Scientist: The target is a NUDIX hydrolase from Actinomycetes.

Target sequence: MTDIVKRNARAILLDGDELVLIKRTKPDREPYWVSVGGGVEEEDATIEAALHREVFEELGGKLERAELVHLITDGLEGGVGVQHIFAARLESMDLAARTGTEFDKPERGGYEVVRVPFTAQAVRELNLMPPELAEFIATNTDAITSVLDTPIREA

Starting minibinder: MARRRRLSDEEIDELIDILLEIAELIPLRPGQTKEIPPEGNPVADPRRYLEELRANPAPPPSAEPPPGSTRSFLLRDADGNVIAELTIRR

All structures and mutation effects here are computed, not measured.

The first mutant is Leu86Gln, in the binder's third strand, where leucine packs against target Leu71 and Thr73. Is it predicted to bind more strongly, more weakly or the same?

Colleague: Much more weakly. Glutamine still touches Leu71 and hydrogen-bonds to Thr73, but a polar amide probably suits this hydrophobic spot poorly.

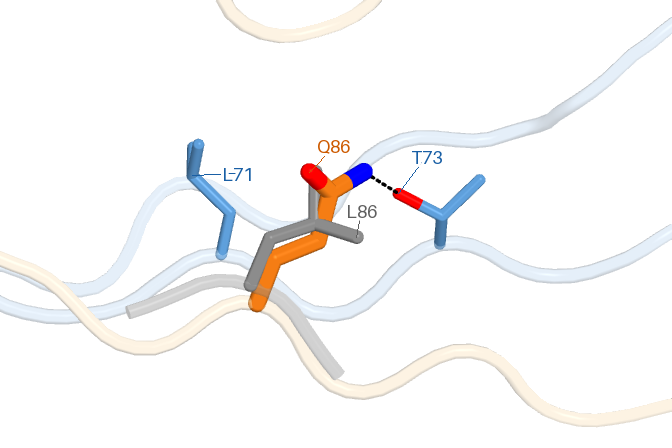
Leu86Gln beside target Leu71 and Thr73, with the old side chain gray, the new one orange and target residues blue. Here and below, any dashes link polar atoms that lie close in one sampled model; a bond that most other predictions lack is treated as absent in the text.

Scientist: Binder Asp17, in the first helix, touches target Met1 and hydrogen-bonds to Thr2, while binder Ile88 grazes target Thr73. Would Asp17Asn with Ile88Tyr make predicted binding better or worse?

Colleague: Neither. Asn17 only brushes Thr2, and Tyr88 stays marginal. Binder Ile16 gains target Ile4, while binder Arg4 and Arg89 lose some contacts. Asp17's hydrogen bonds may be dispensable.

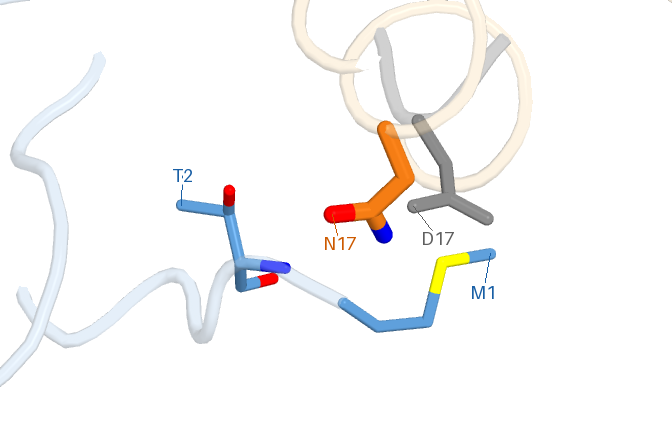
Asp17Asn with target Met1 and Thr2.

Scientist: What would you expect from Asp17Arg with Thr87Arg? Binder Thr87 hydrogen-bonds to target His70 and pairs its backbone with Leu71 and Thr73.

Colleague: A large predicted weakening. Arg87 forms salt bridges with target Asp74 and Glu132, but the pose shifts and its His70 and Leu71 bonds disappear. Arg17 sits near target Arg7, a like charge. Disturbed strand pairing may be responsible, though this mutant cannot separate the two mutations.

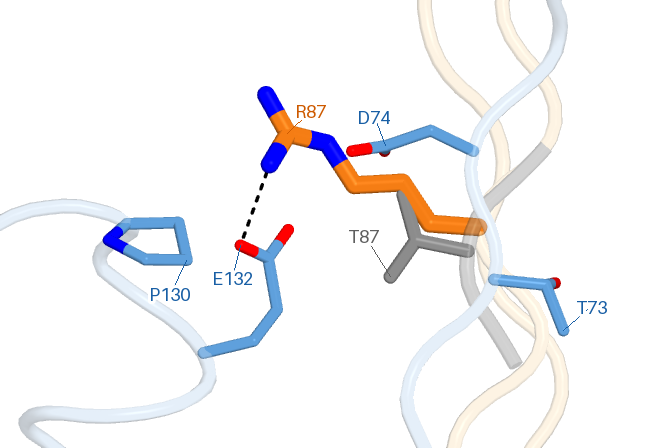
Thr87Arg with target Thr73, Asp74 and Glu132, the old binder overlaid on the new pose.

Scientist: Binder Ile12, in the first helix, packs against target Leu68 and Leu71. Where does the prediction put Ile12Phe: stronger, weaker or unchanged?

Colleague: Far weaker, with no reliable binding pose. Phenylalanine is hydrophobic too, so I suspect the site needs isoleucine's particular shape.

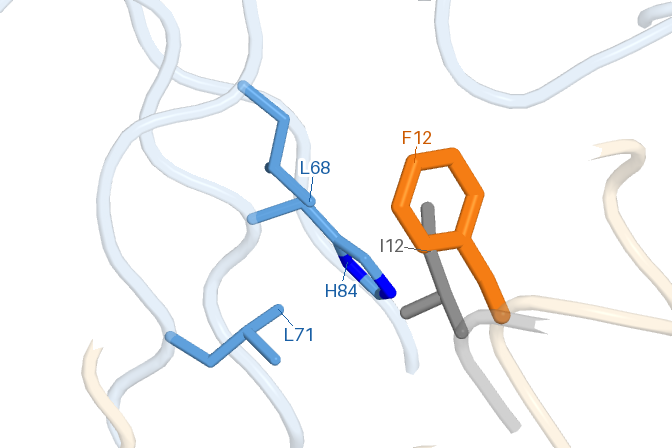
Ile12Phe with target Leu68, Leu71 and His84.

Scientist: Back to binder Leu86, against target Leu71 and Thr73. Would Leu86Tyr be better or worse?

Colleague: Worse, in the prediction. Tyrosine keeps both contacts, and neighboring binder residues even gain backbone hydrogen bonds, so the contacts don't explain the decline.

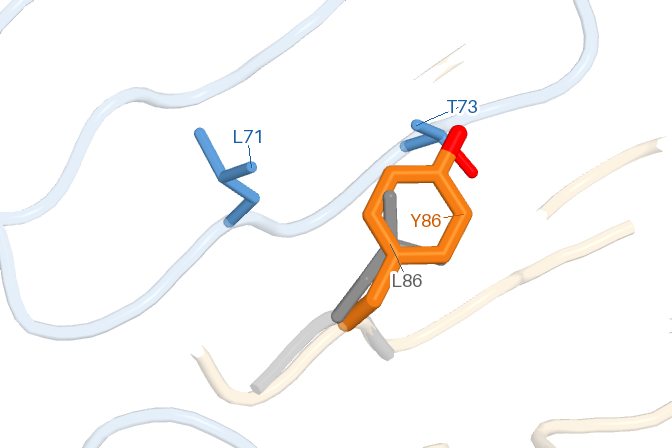
Leu86Tyr with target Leu71 and Thr73.

Scientist: Binder Arg89, in the third strand, packs on target Ile72, pairs with Thr73's backbone and forms salt bridges with Asp74 and Glu132. What should Arg89His do?

Colleague: It is predicted to weaken binding. Histidine keeps the backbone pairing and hydrogen-bonds to both acids, but loses the salt bridges and Ile72. Its short, polar ring may lie less snugly along this surface.

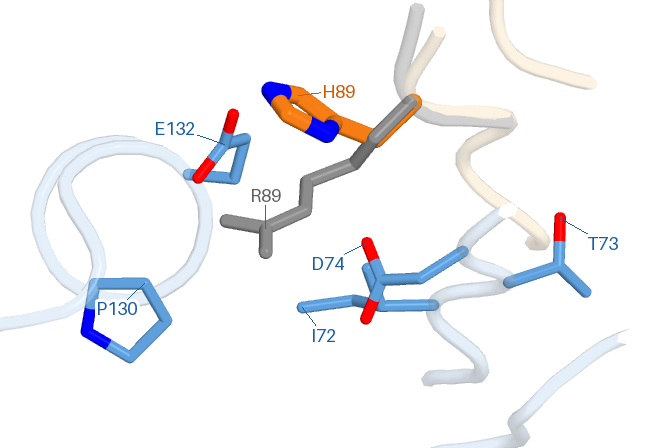
Arg89His with target Ile72, Thr73, Asp74 and Glu132.

Scientist: In the same strand, binder Glu85 packs against target His70 and Phe136 and pairs with Leu71's backbone. Is Glu85Gln stronger, weaker or unchanged?

Colleague: Predicted stronger, so it becomes the parent. Glutamine keeps that packing and pairs with both Val69 and Leu71 on the target. A neutral side chain of the same length is probably easier to bury beside Phe136.

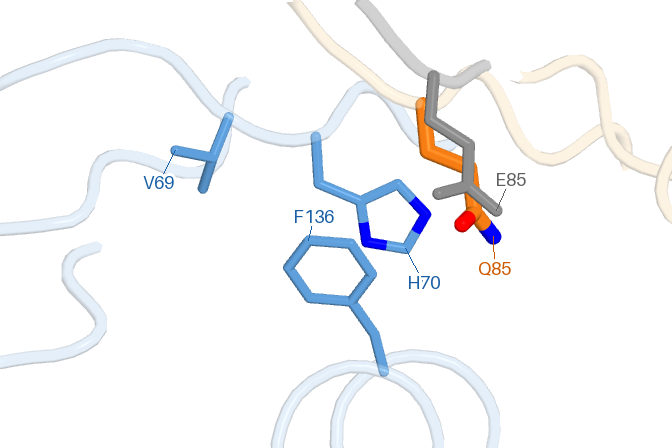
Glu85Gln with target Val69, His70 and Phe136.

Scientist: Would Gln85Asn, shortening the residue that touches those positions, be better or worse?

Colleague: Modelled binding is worse. Asparagine retains target His70 and Leu71 but loses Phe136 and the Val69 pairing. Neutrality apparently isn't enough without reach.

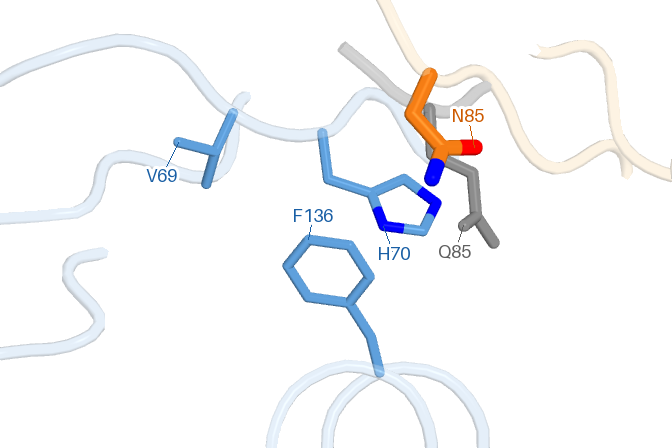
Gln85Asn with target Val69, His70 and Phe136.

Scientist: The binder's Val82, in a loop, makes only glancing contact with target Val147. What do you expect of Val82Ile?

Colleague: Stronger predicted binding, and it joins Gln85 in the parent. Isoleucine packs against target Phe136, Asn140 and Ala143. The extra methyl group probably helps fill space against this helical surface.

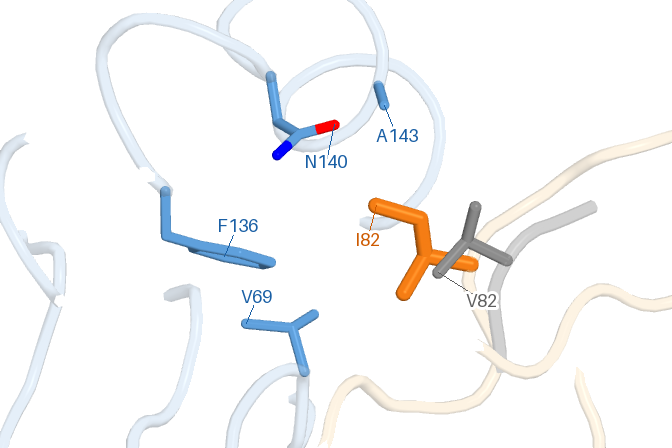
Val82Ile with target Phe136, Asn140 and Ala143.

Scientist: Arg89Leu replaces the binder arginine that touches target Ile72 and forms salt bridges with Asp74 and Glu132. Stronger, weaker or no change?

Colleague: No appreciable predicted change, so the parent stays. Leucine keeps the backbone pairing and packs against target Ile72, Thr73, Asp74 and Glu132. Considering histidine too, aliphatic packing may matter more here than charge.

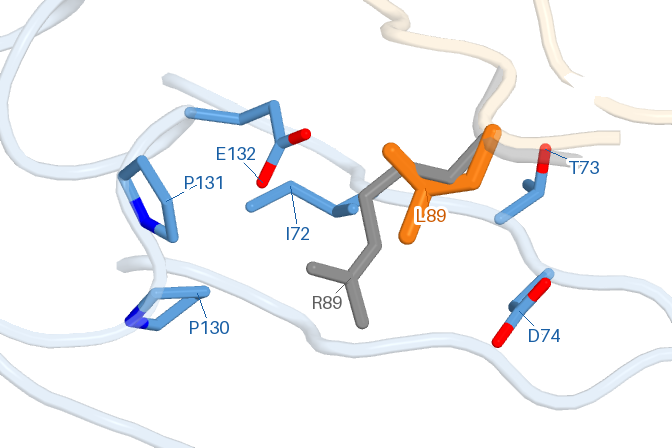
Arg89Leu with target Ile72, Thr73, Asp74 and Glu132.

Scientist: Arg3, in the binder's N-terminal loop, rests against target Pro151 and Arg153. Would Arg3Glu help or hurt?

Colleague: Neither, by the prediction. Glutamate touches Arg153 without forming a salt bridge and loses Pro151. Charge seems unimportant at this position.

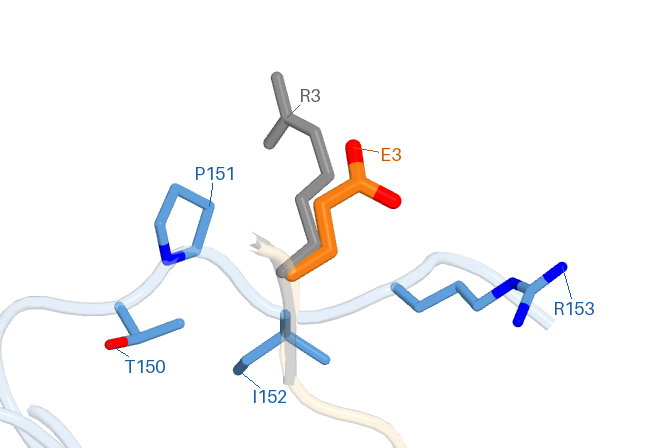
Arg3Glu with target Pro151 and Arg153.

Scientist: What would Asp17Arg do alone, replacing the binder aspartate that contacts target Met1 and Thr2?

Colleague: Essentially nothing to predicted binding. Arginine hydrogen-bonds to Thr2's backbone, though it lies near target Arg7, and binder Asp13 and Ile16 gain target Ile4. That points to Thr87Arg as the trouble in the earlier pair, although the parent has changed since.

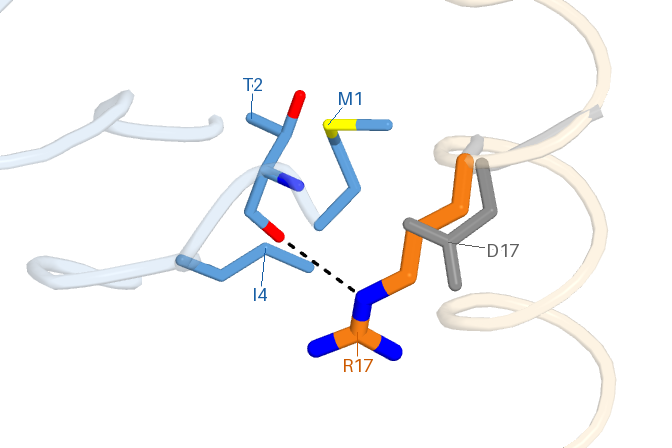
Asp17Arg with target Met1, Thr2 and Ile4.

Scientist: Binder Arg4 forms a salt bridge with target Glu67, packs on Val147 and hydrogen-bonds to the backbones of Leu68, Pro151 and Arg153. Is Arg4Leu stronger, weaker or unchanged?

Colleague: Predicted to be much weaker. Leucine makes no lasting contact, and binder Arg3 loses target Arg153 as well. Arginine's long, charged side chain probably anchors the loop.

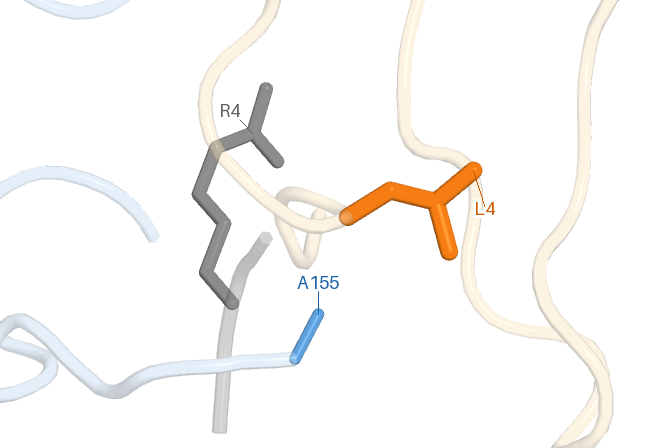
Arg4Leu with target Ala155, the old binder overlaid on the new pose.

Scientist: In the parent, Ile12 touches target Leu68 and Leu71, and Leu86 touches Leu71. Would Ile12Leu with Leu86Arg be better or worse?

Colleague: Far worse in the prediction, which finds no trustworthy pose. Either an altered shape at 12 or a charge at 86 could spoil the packing around Leu71, and neither is tested alone.

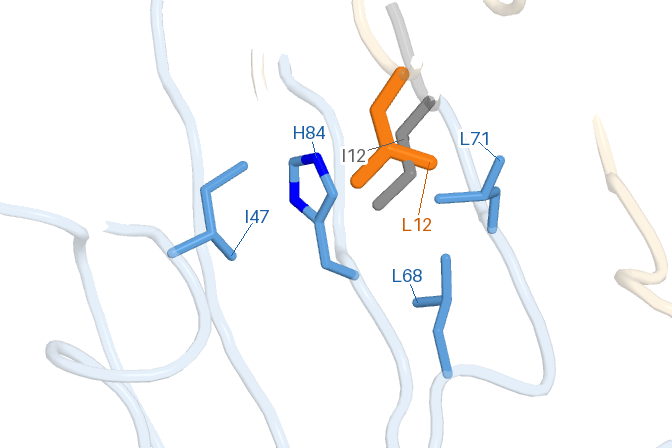
Ile12Leu with target Ile47, Leu68, Leu71 and His84.

Scientist: Binder Pro38, in a loop, and Pro46, in the second helix, have no stable contact with the target. What would you expect from Pro38Val with Pro46Ala?

Colleague: Stronger predicted binding, so both are kept. Neither new residue settles against the target, so contacts offer no explanation. Replacing prolines might ease the binder's own fold, but neither mutation can take individual credit.

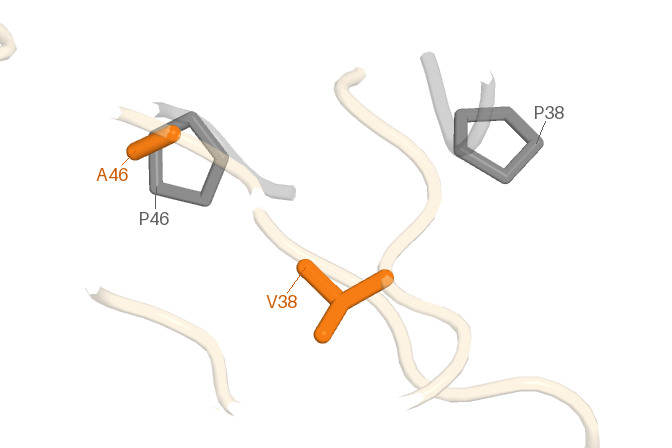
Pro38Val and Pro46Ala, the old binder overlaid on the new pose, with no target residue close enough to draw.

Scientist: Which design comes out best?

Colleague: That one, carrying Pro38Val, Pro46Ala, Val82Ile and Glu85Gln. It is predicted to bind far better than the start, with a confidently modelled interface.

Final sequence: MARRRRLSDEEIDELIDILLEIAELIPLRPGQTKEIPVEGNPVADARRYLEELRANPAPPPSAEPPPGSTRSFLLRDADGNIIAQLTIRR

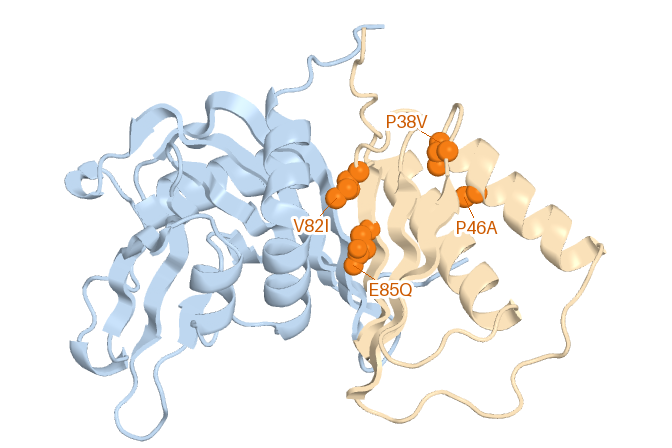
The final complex, with the target pale blue, the binder pale orange and the mutated side chains as orange spheres.

Scientist: What does this target want from a binder?

Colleague: The predictions favor a binder strand paired with target Val69, Leu71 and Thr73, flanked by well-fitted hydrophobic side chains. On the binder, that means Ile12 and Leu86 against target Leu71, and Ile82 and the long, neutral Gln85 against target Phe136. They also favor Arg4 at target Glu67 and probably the small Thr87 at target His70.

Binder position 89 accepts arginine or leucine, and positions 3 and 17 tolerate charge reversal. Away from the interface, Val38 and Ala46 are favored as a pair.

The predictions argue against phenylalanine at 12, glutamine or tyrosine at 86, glutamate or asparagine at 85, histidine at 89, leucine at 4 and probably arginine at 87, despite the salt bridges it adds.